An arginine juts from a helix of this target, a DNA-directed DNA polymerase, with a lysine one turn away. Nearby lies a nonpolar patch of alanine, leucine and isoleucine, bordered by acidic side chains. The binder is a 94-residue miniprotein that meets this surface with two helices. All structures and binding effects here are predicted by a model, and none is an experimental finding.

Target sequence: MSPPGRRSAASAAAPADPSAPLHLVTGPEDLLADRAVDRVVTAARAAAPDTQVVTVEASGYTAGDLAAHATPSLFGEGTVLVVVGLEEAPDELVEDARALVESPAPDTVLVLRHRSGQRGKGLLDAARKAGAAVHDCPKITSDADKTTFVHSEFRTAHRSITPDAVAALVEALGQDVRELANACAQLMADTMVPDGTPQDAPAVDVTIVDRYYGGRVEATGFKVADAAIAGQTDEALGLLRHALSSGVDPVPIVAVLAMGLRSLAKVSSAGSVRSVDAARDLAMAPWQVDKARRQLRGWSPDGLALAIEAVAAADLAVKGGLPRPGRRAGDPVFAVEKAVLQIGAARRLRD

Starting binder, the first baseline: SRRERDVRRALRFLRAVIRAARLAQTFDEDEDEEERERTGLSRRAVLRDLREIAAMYLKQLRHSRLPALPADEAAPLQAELDELQRELAEIEAR

A model of the two together, with the target as the first chain:
Amino acid sequence: MSPPGRRSAASAAAPADPSAPLHLVTGPEDLLADRAVDRVVTAARAAAPDTQVVTVEASGYTAGDLAAHATPSLFGEGTVLVVVGLEEAPDELVEDARALVESPAPDTVLVLRHRSGQRGKGLLDAARKAGAAVHDCPKITSDADKTTFVHSEFRTAHRSITPDAVAALVEALGQDVRELANACAQLMADTMVPDGTPQDAPAVDVTIVDRYYGGRVEATGFKVADAAIAGQTDEALGLLRHALSSGVDPVPIVAVLAMGLRSLAKVSSAGSVRSVDAARDLAMAPWQVDKARRQLRGWSPDGLALAIEAVAAADLAVKGGLPRPGRRAGDPVFAVEKAVLQIGAARRLRD
Amino acid sequence: SRRERDVRRALRFLRAVIRAARLAQTFDEDEDEEERERTGLSRRAVLRDLREIAAMYLKQLRHSRLPALPADEAAPLQAELDELQRELAEIEAR
């Protein structure tokens, strides 16, 4: 069966092939676009581990820059060439991108990011005609969109969530889709059944959502963790100190840091297995596996070991788990700041 | 050898995970339940996670990485792995 039009329009939810040589990432939702790029990079590096990722921006573009990055390496290294800002691109960039669409460079995966608007539409049409894998990134704005998004997050992880839990989650975190995505991942990780399949895990219900998010859960915890794990220690500390001065509880921040580092450890053990297979084995969403693989490139095994010990110590300290007898409460603010510093130092450790 | 160095790194990593699990094990069940109710966080869940990570690395070392080494390089590392397996078993028994 070769005709592609036999699929029902109502069932066109399958993601585009991340191994394709040409990708079009279109639409205003940056969360979905970032995930699409991560999938493409992960697939390219599974086939060629030394693959370079080059991002070309519209601002400051000089004619010929794109072709220069597409030049084959003498060492046979592949390239994922990501062109961003096409909705504001100068004519020179649009023309250079069209040339690569029409005459593909060897060992180059081309990714065209277009958020919205009419500029660059001819290029997008050319890419579709050339057989580009298309990643739709529609804005997630209404409560119905967010409800659908949450159900999709659980469905792709082969997990269940009750309708009242979905409603509670959207109400608590729906103003930031990245927070909503991270919360889904955290709930699924905390309720995973050992030695079982995801289908064996109980449905996430409203009781656990209220327990986790009925209080104040700040986007700051996720942002602190992302910055710290990326080695942006000054940025992580700035975000952390701002949150702490505003009264944010350090305990959940340490939990998010620790979860992020444990995710790296889990994904590291999976090696180069396809992300969908690793996700199934690790009880993670595929996008979490892709993100962790990107993050791991900055870490050595010894560094990750130190970071895991550091957050374990911080978790004990923020909860007042000092040695017995005569238990003394630690300084939770100092403990979490120390952990961020220790993660930064651990990431800089080289073998 | 390069493979020996990689195995030593994995052993250090496994040891770090086991140490983290031992720290997470230092909880009072009543305090942990109160903390879970107040914040939604649980050292029991963290301990479970760390045990699973340790088990994955131990399995990988025992069945894949150590058998790939020459016997003279593998023997001392095998002894270290056996020690770590005993430490993990002690955590699981408590």

Q: What do the binder substitutions T26M and D49W do?

A: Computed binding goes down sharply. In the baseline, D49 on helix 2 forms salt bridges with that arginine and lysine, the target's R262 and K266, while T26 on helix 1 has no steady partner. The mutant cannot be placed reliably. Losing the negative charge is a plausible cause, though the two substitutions are not separated.

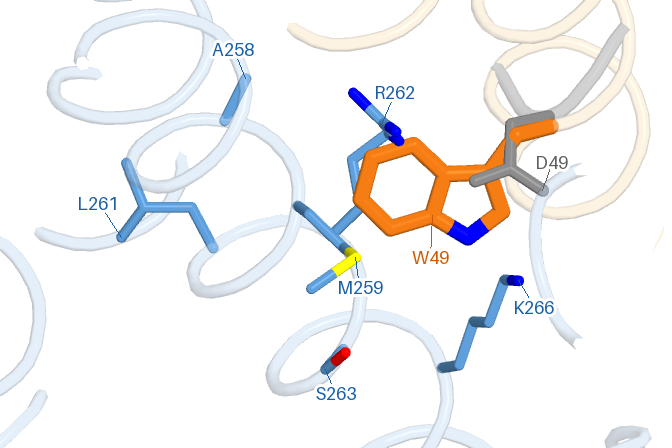
D49W overlaid on the baseline pose, with the old side chain gray, the new one orange, and target residues including R262 and K266 blue. Only one of the repeated predictions is pictured each time, with dashes for its possible hydrogen bonds; only those that persist from model to model count as bonds in the text.

Q: How does R43E fare together with D49F?

A: It ranks far worse, with no dependable binding pose. R43 on binder helix 2 normally pairs with the target's D315, which glutamate would tend to repel. Phenylalanine, meanwhile, cannot replace the salt bridges of D49.

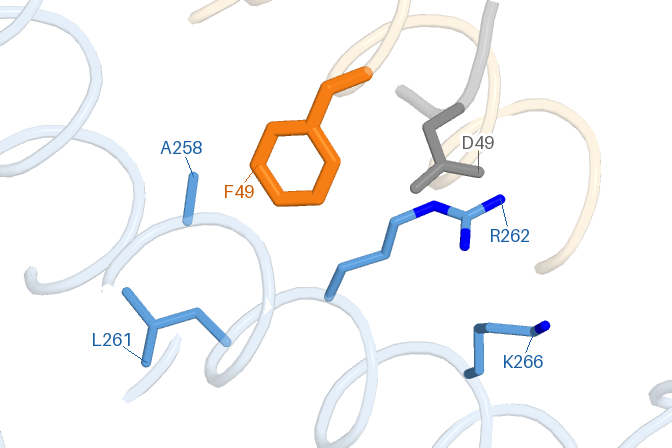
D49F beside target residues A258, L261, R262 and K266.

Q: What about R9N and A16L, both on helix 1?

A: This mutant is expected to be a much weaker binder, and its placement is uncertain. Asparagine removes the charge that pairs R9 with the target's D351. A16 sits against target residues A305 and E309, where leucine may be too bulky.

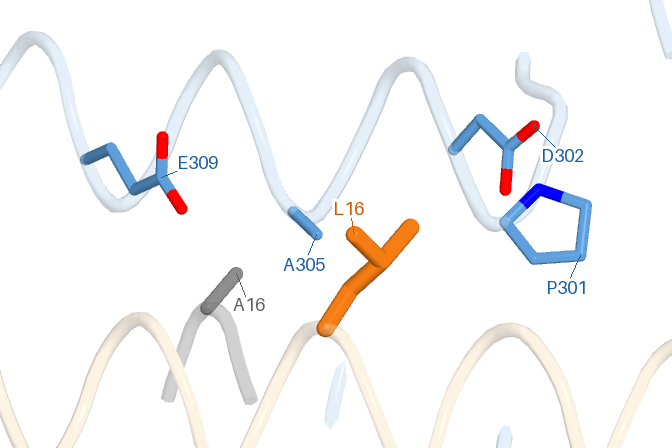
A16L near target residues P301, D302, A305 and E309.

Q: What happens with R12A and R19D?

A: The mutant ranks far lower and finds no convincing pose. These helix 1 arginines form salt bridges to the target, R12 with D302 and R19 with E309. Removing one charge and reversing the other probably spoils the match with this acidic edge.

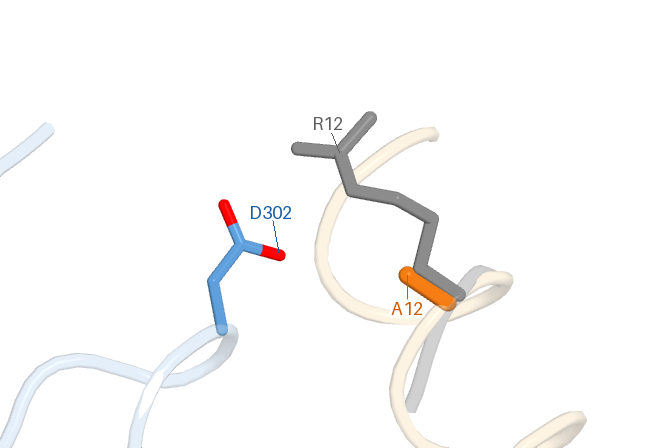
R12A overlaid on the baseline pose, next to the target's D302.

Q: Where does A20S with R43V land?

A: It ranks much worse. A20 on helix 1 only grazes the target's I308 and A312, nonpolar neighbors that may suit serine poorly, and valine cannot keep the salt bridge from R43 to the target's D315. Without a trustworthy pose, the cause stays open.

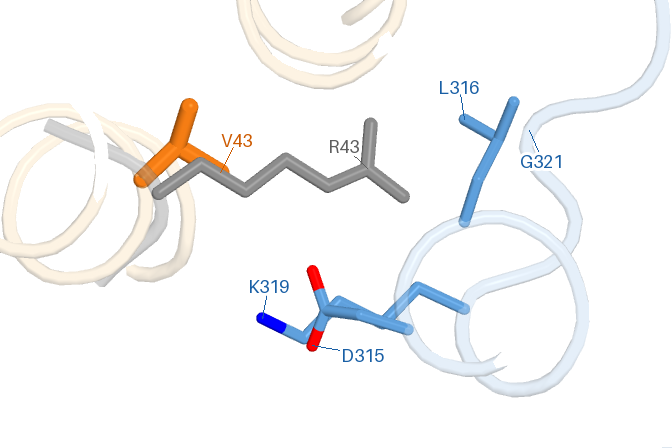
R43V overlaid on the baseline pose, near target residues D315, L316 and K319.

Q: What if two neighbors become glutamine, through D49Q and L50Q?

A: Computed binding goes down steeply, and no clear pose emerges. Both original side chains rest against the target's R262. Glutamine can form hydrogen bonds, but it lacks aspartate's charge and leucine's greasy surface, either of which may matter here.

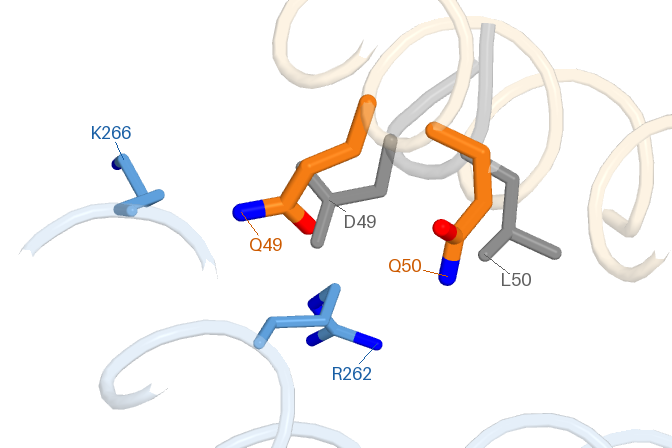
D49Q and L50Q with the target's R262 and K266.

Q: How do R12P and F13Y compare with the baseline?

A: The pair ranks far lower, leaving the binder's position unresolved. Proline gives up the salt bridge to the target's D302 and may distort helix 1. Tyrosine adds a hydroxyl to a ring that had nestled among the target's nonpolar A265, L304, A305 and I308.

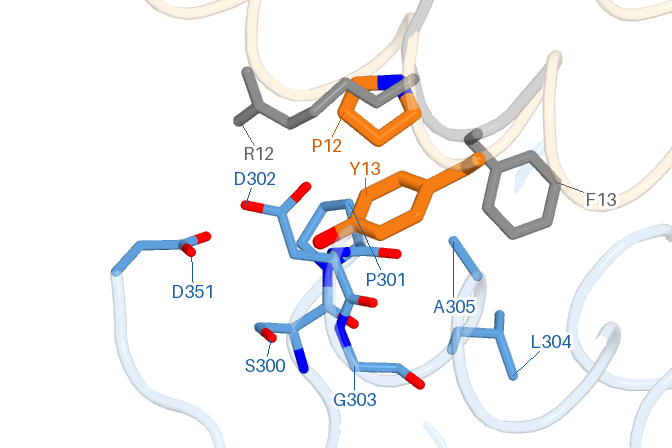
R12P and F13Y overlaid on the baseline pose, near target residues D302, L304 and A305.

Q: What comes of T26E and F27I, where helix 1 runs into a loop?

A: Computed binding goes up. F27 had no steady contact, whereas I27 lies against the target's D315, L316 and K319. The binder's E31 also gains a salt bridge to K319. Position 26 still has no regular partner, so the fit of the branched isoleucine is the likelier explanation, though it is not tested alone. Both substitutions join the baseline.

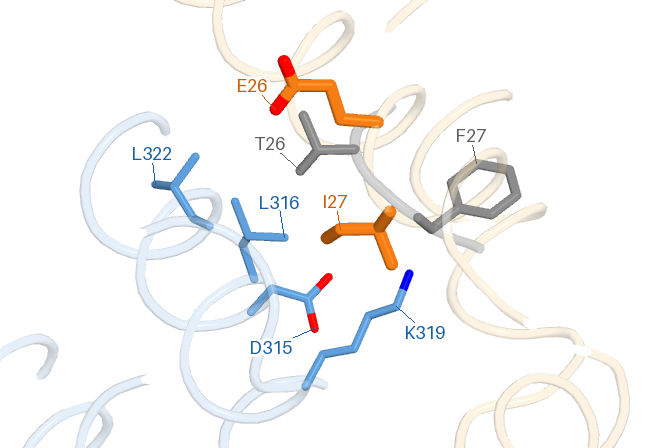
T26E and F27I near target residues D315, L316, K319 and L322.

Q: On this new baseline, what do R9N and S42N do?

A: The mutant ranks worse. R9 had leaned on the target's D302 and formed a salt bridge with D351, but the shorter, neutral asparagine scarcely reaches either. N42 on helix 2 settles against the target's D190, apparently without making up the difference.

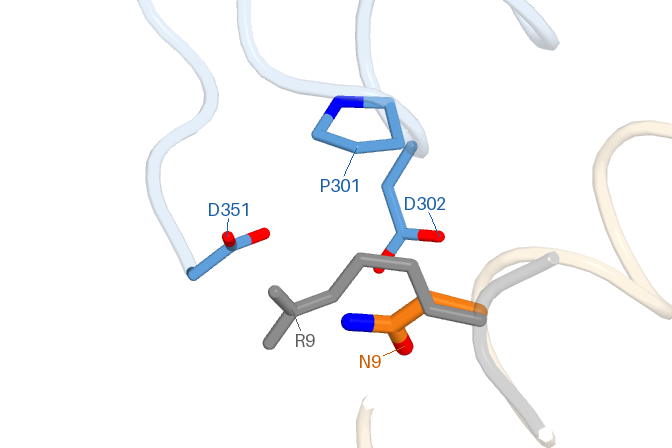
R9N with target residues P301, D302 and D351.

Q: And E37I combined with D49L?

A: A much weaker binder is expected, with no reliable pose. E37 on helix 2 only brushes the target's R211, while D49 both touches and pairs electrostatically with the target's R262 and K266. Leucine roughly keeps aspartate's shape, so missing charge is again a reasonable suspect.

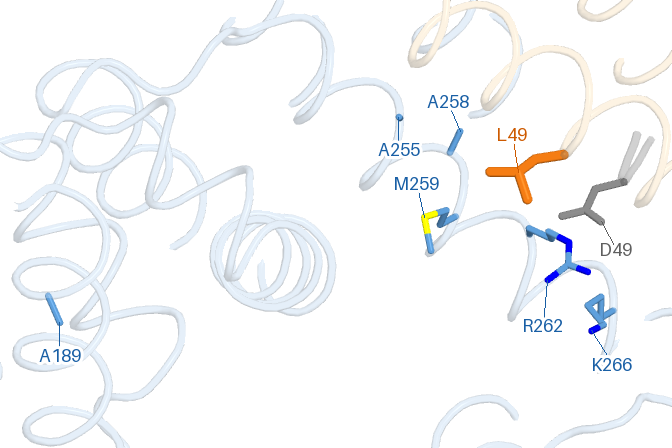
D49L among target residues including A258, M259, R262 and K266.

Q: What is the effect of pairing F13Y with R43E?

A: Computed binding goes down. Y13 stays on the nonpolar patch but loses the target's I308. E43 forms a salt bridge with the target's K319, at the price of sitting near the like-charged D315. The binder's I27 and E31 also stop resting against K319, so the cost may be spread over both regions.

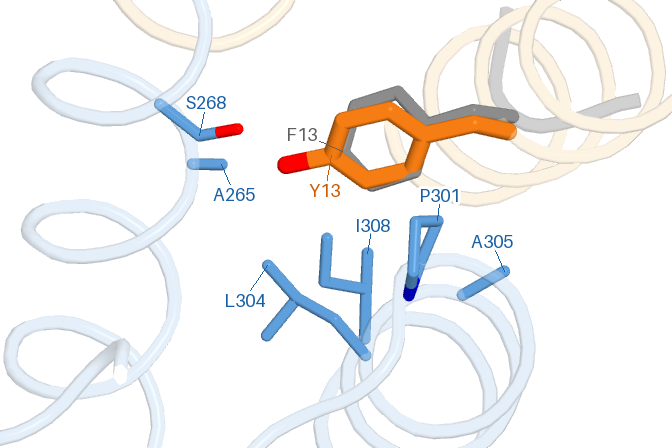
F13Y with target residues including A265, L304, A305 and I308.

Q: How does the binder respond to F13W and E26K?

A: It ranks far worse and cannot be positioned with confidence. Tryptophan may be too large for the patch that holds F13. E26 has no steady target contact in this baseline, but reversing its charge could still contribute.

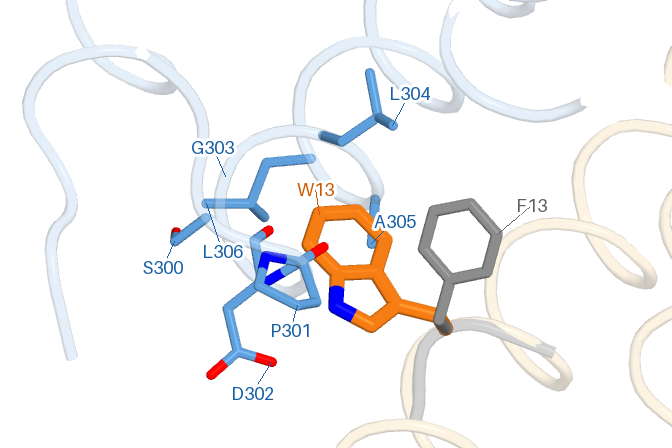
F13W overlaid on the baseline pose, near target residues P301, L304 and A305.

Q: What do T39K and R48F bring to helix 2?

A: This mutant ranks higher. R48 had formed hydrogen bonds to the target backbone at A189 and M192, but sat near the target's positive K266. F48 gives up those bonds and keeps the contact with the target's P194. Aromatic rings suit proline, and removing the charge may ease repulsion. K39 only skims the target's K319.

Elsewhere, the binder's L23 and E26 gain contacts with the target's A313 and L316 respectively, and its D28 forms a backbone hydrogen bond with the target's G320. Binder residues E31 and R43 lose their salt bridges. Neither substitution can take sole credit, and both enter the baseline.

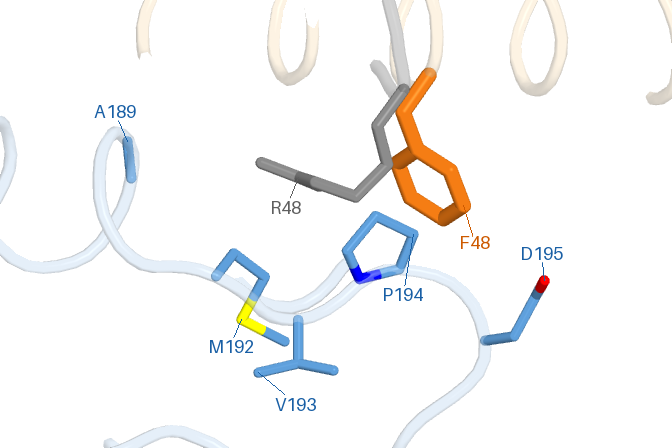
R48F near target residues A189, M192 and P194.

Q: What follows from L23R and E26G on helix 1?

A: Computed binding goes down a long way, and the binder adopts a different pose. L23 had covered the target's A312 and A313, whereas R23 pairs with the target's E309. E26 had come to rest on the target's L316 and form a salt bridge with R324, and glycine keeps neither contact. Lost packing and a more flexible helix may both play a part.

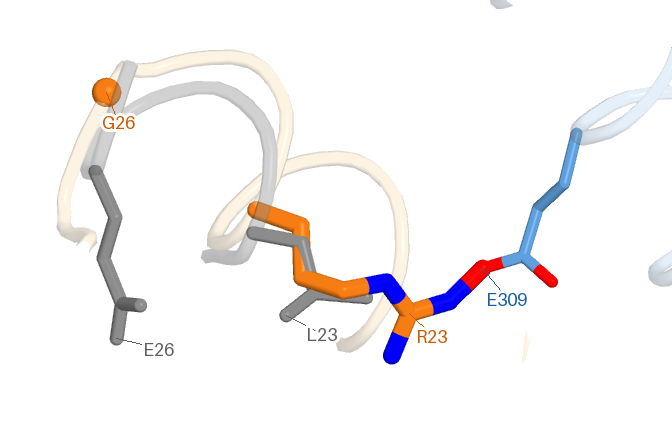
L23R and E26G near the target's E309, with the baseline binder overlaid on the new pose.

The best design overall carries T26E, F27I, T39K and R48F. It ranks far better than the start, and its interface is predicted with confidence.

Final sequence: SRRERDVRRALRFLRAVIRAARLAQEIDEDEDEEERERKGLSRRAVLFDLREIAAMYLKQLRHSRLPALPADEAAPLQAELDELQRELAEIEAR

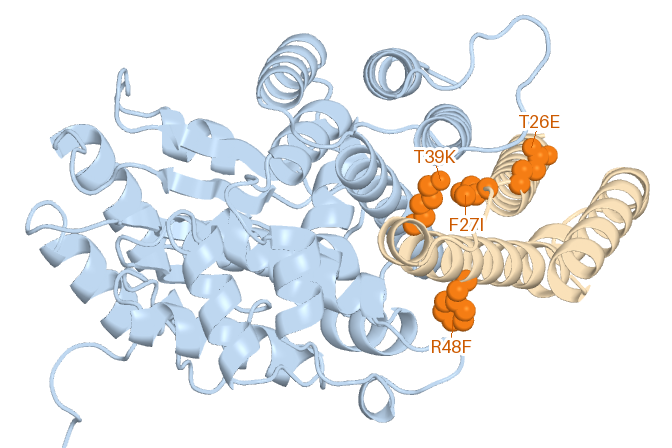
The whole final complex, with the target pale blue, the binder pale orange, and the side chains from T26E, F27I, T39K and R48F as orange spheres.

So what does this target want? On binder helix 1, the predictions favor phenylalanine at 13, a small residue at 16 and leucine at 23 for the nonpolar surface, with arginines at 12 and 19 facing the target's D302 and E309. Arginine also stays at 9. Around the loop, they favor E26 and I27 against the target's L316.

On helix 2, they favor aspartate at 49 facing the target's R262 and K266, supported by nonpolar L50 and I53, with F48 against the target's P194. Since every mutant carries two substitutions, preferences at single positions remain inferences. With that caution, the predictions argue against neutralizing the binder's D49, enlarging F13 or A16, stripping the interface arginines from helix 1, or putting proline or glycine into that helix.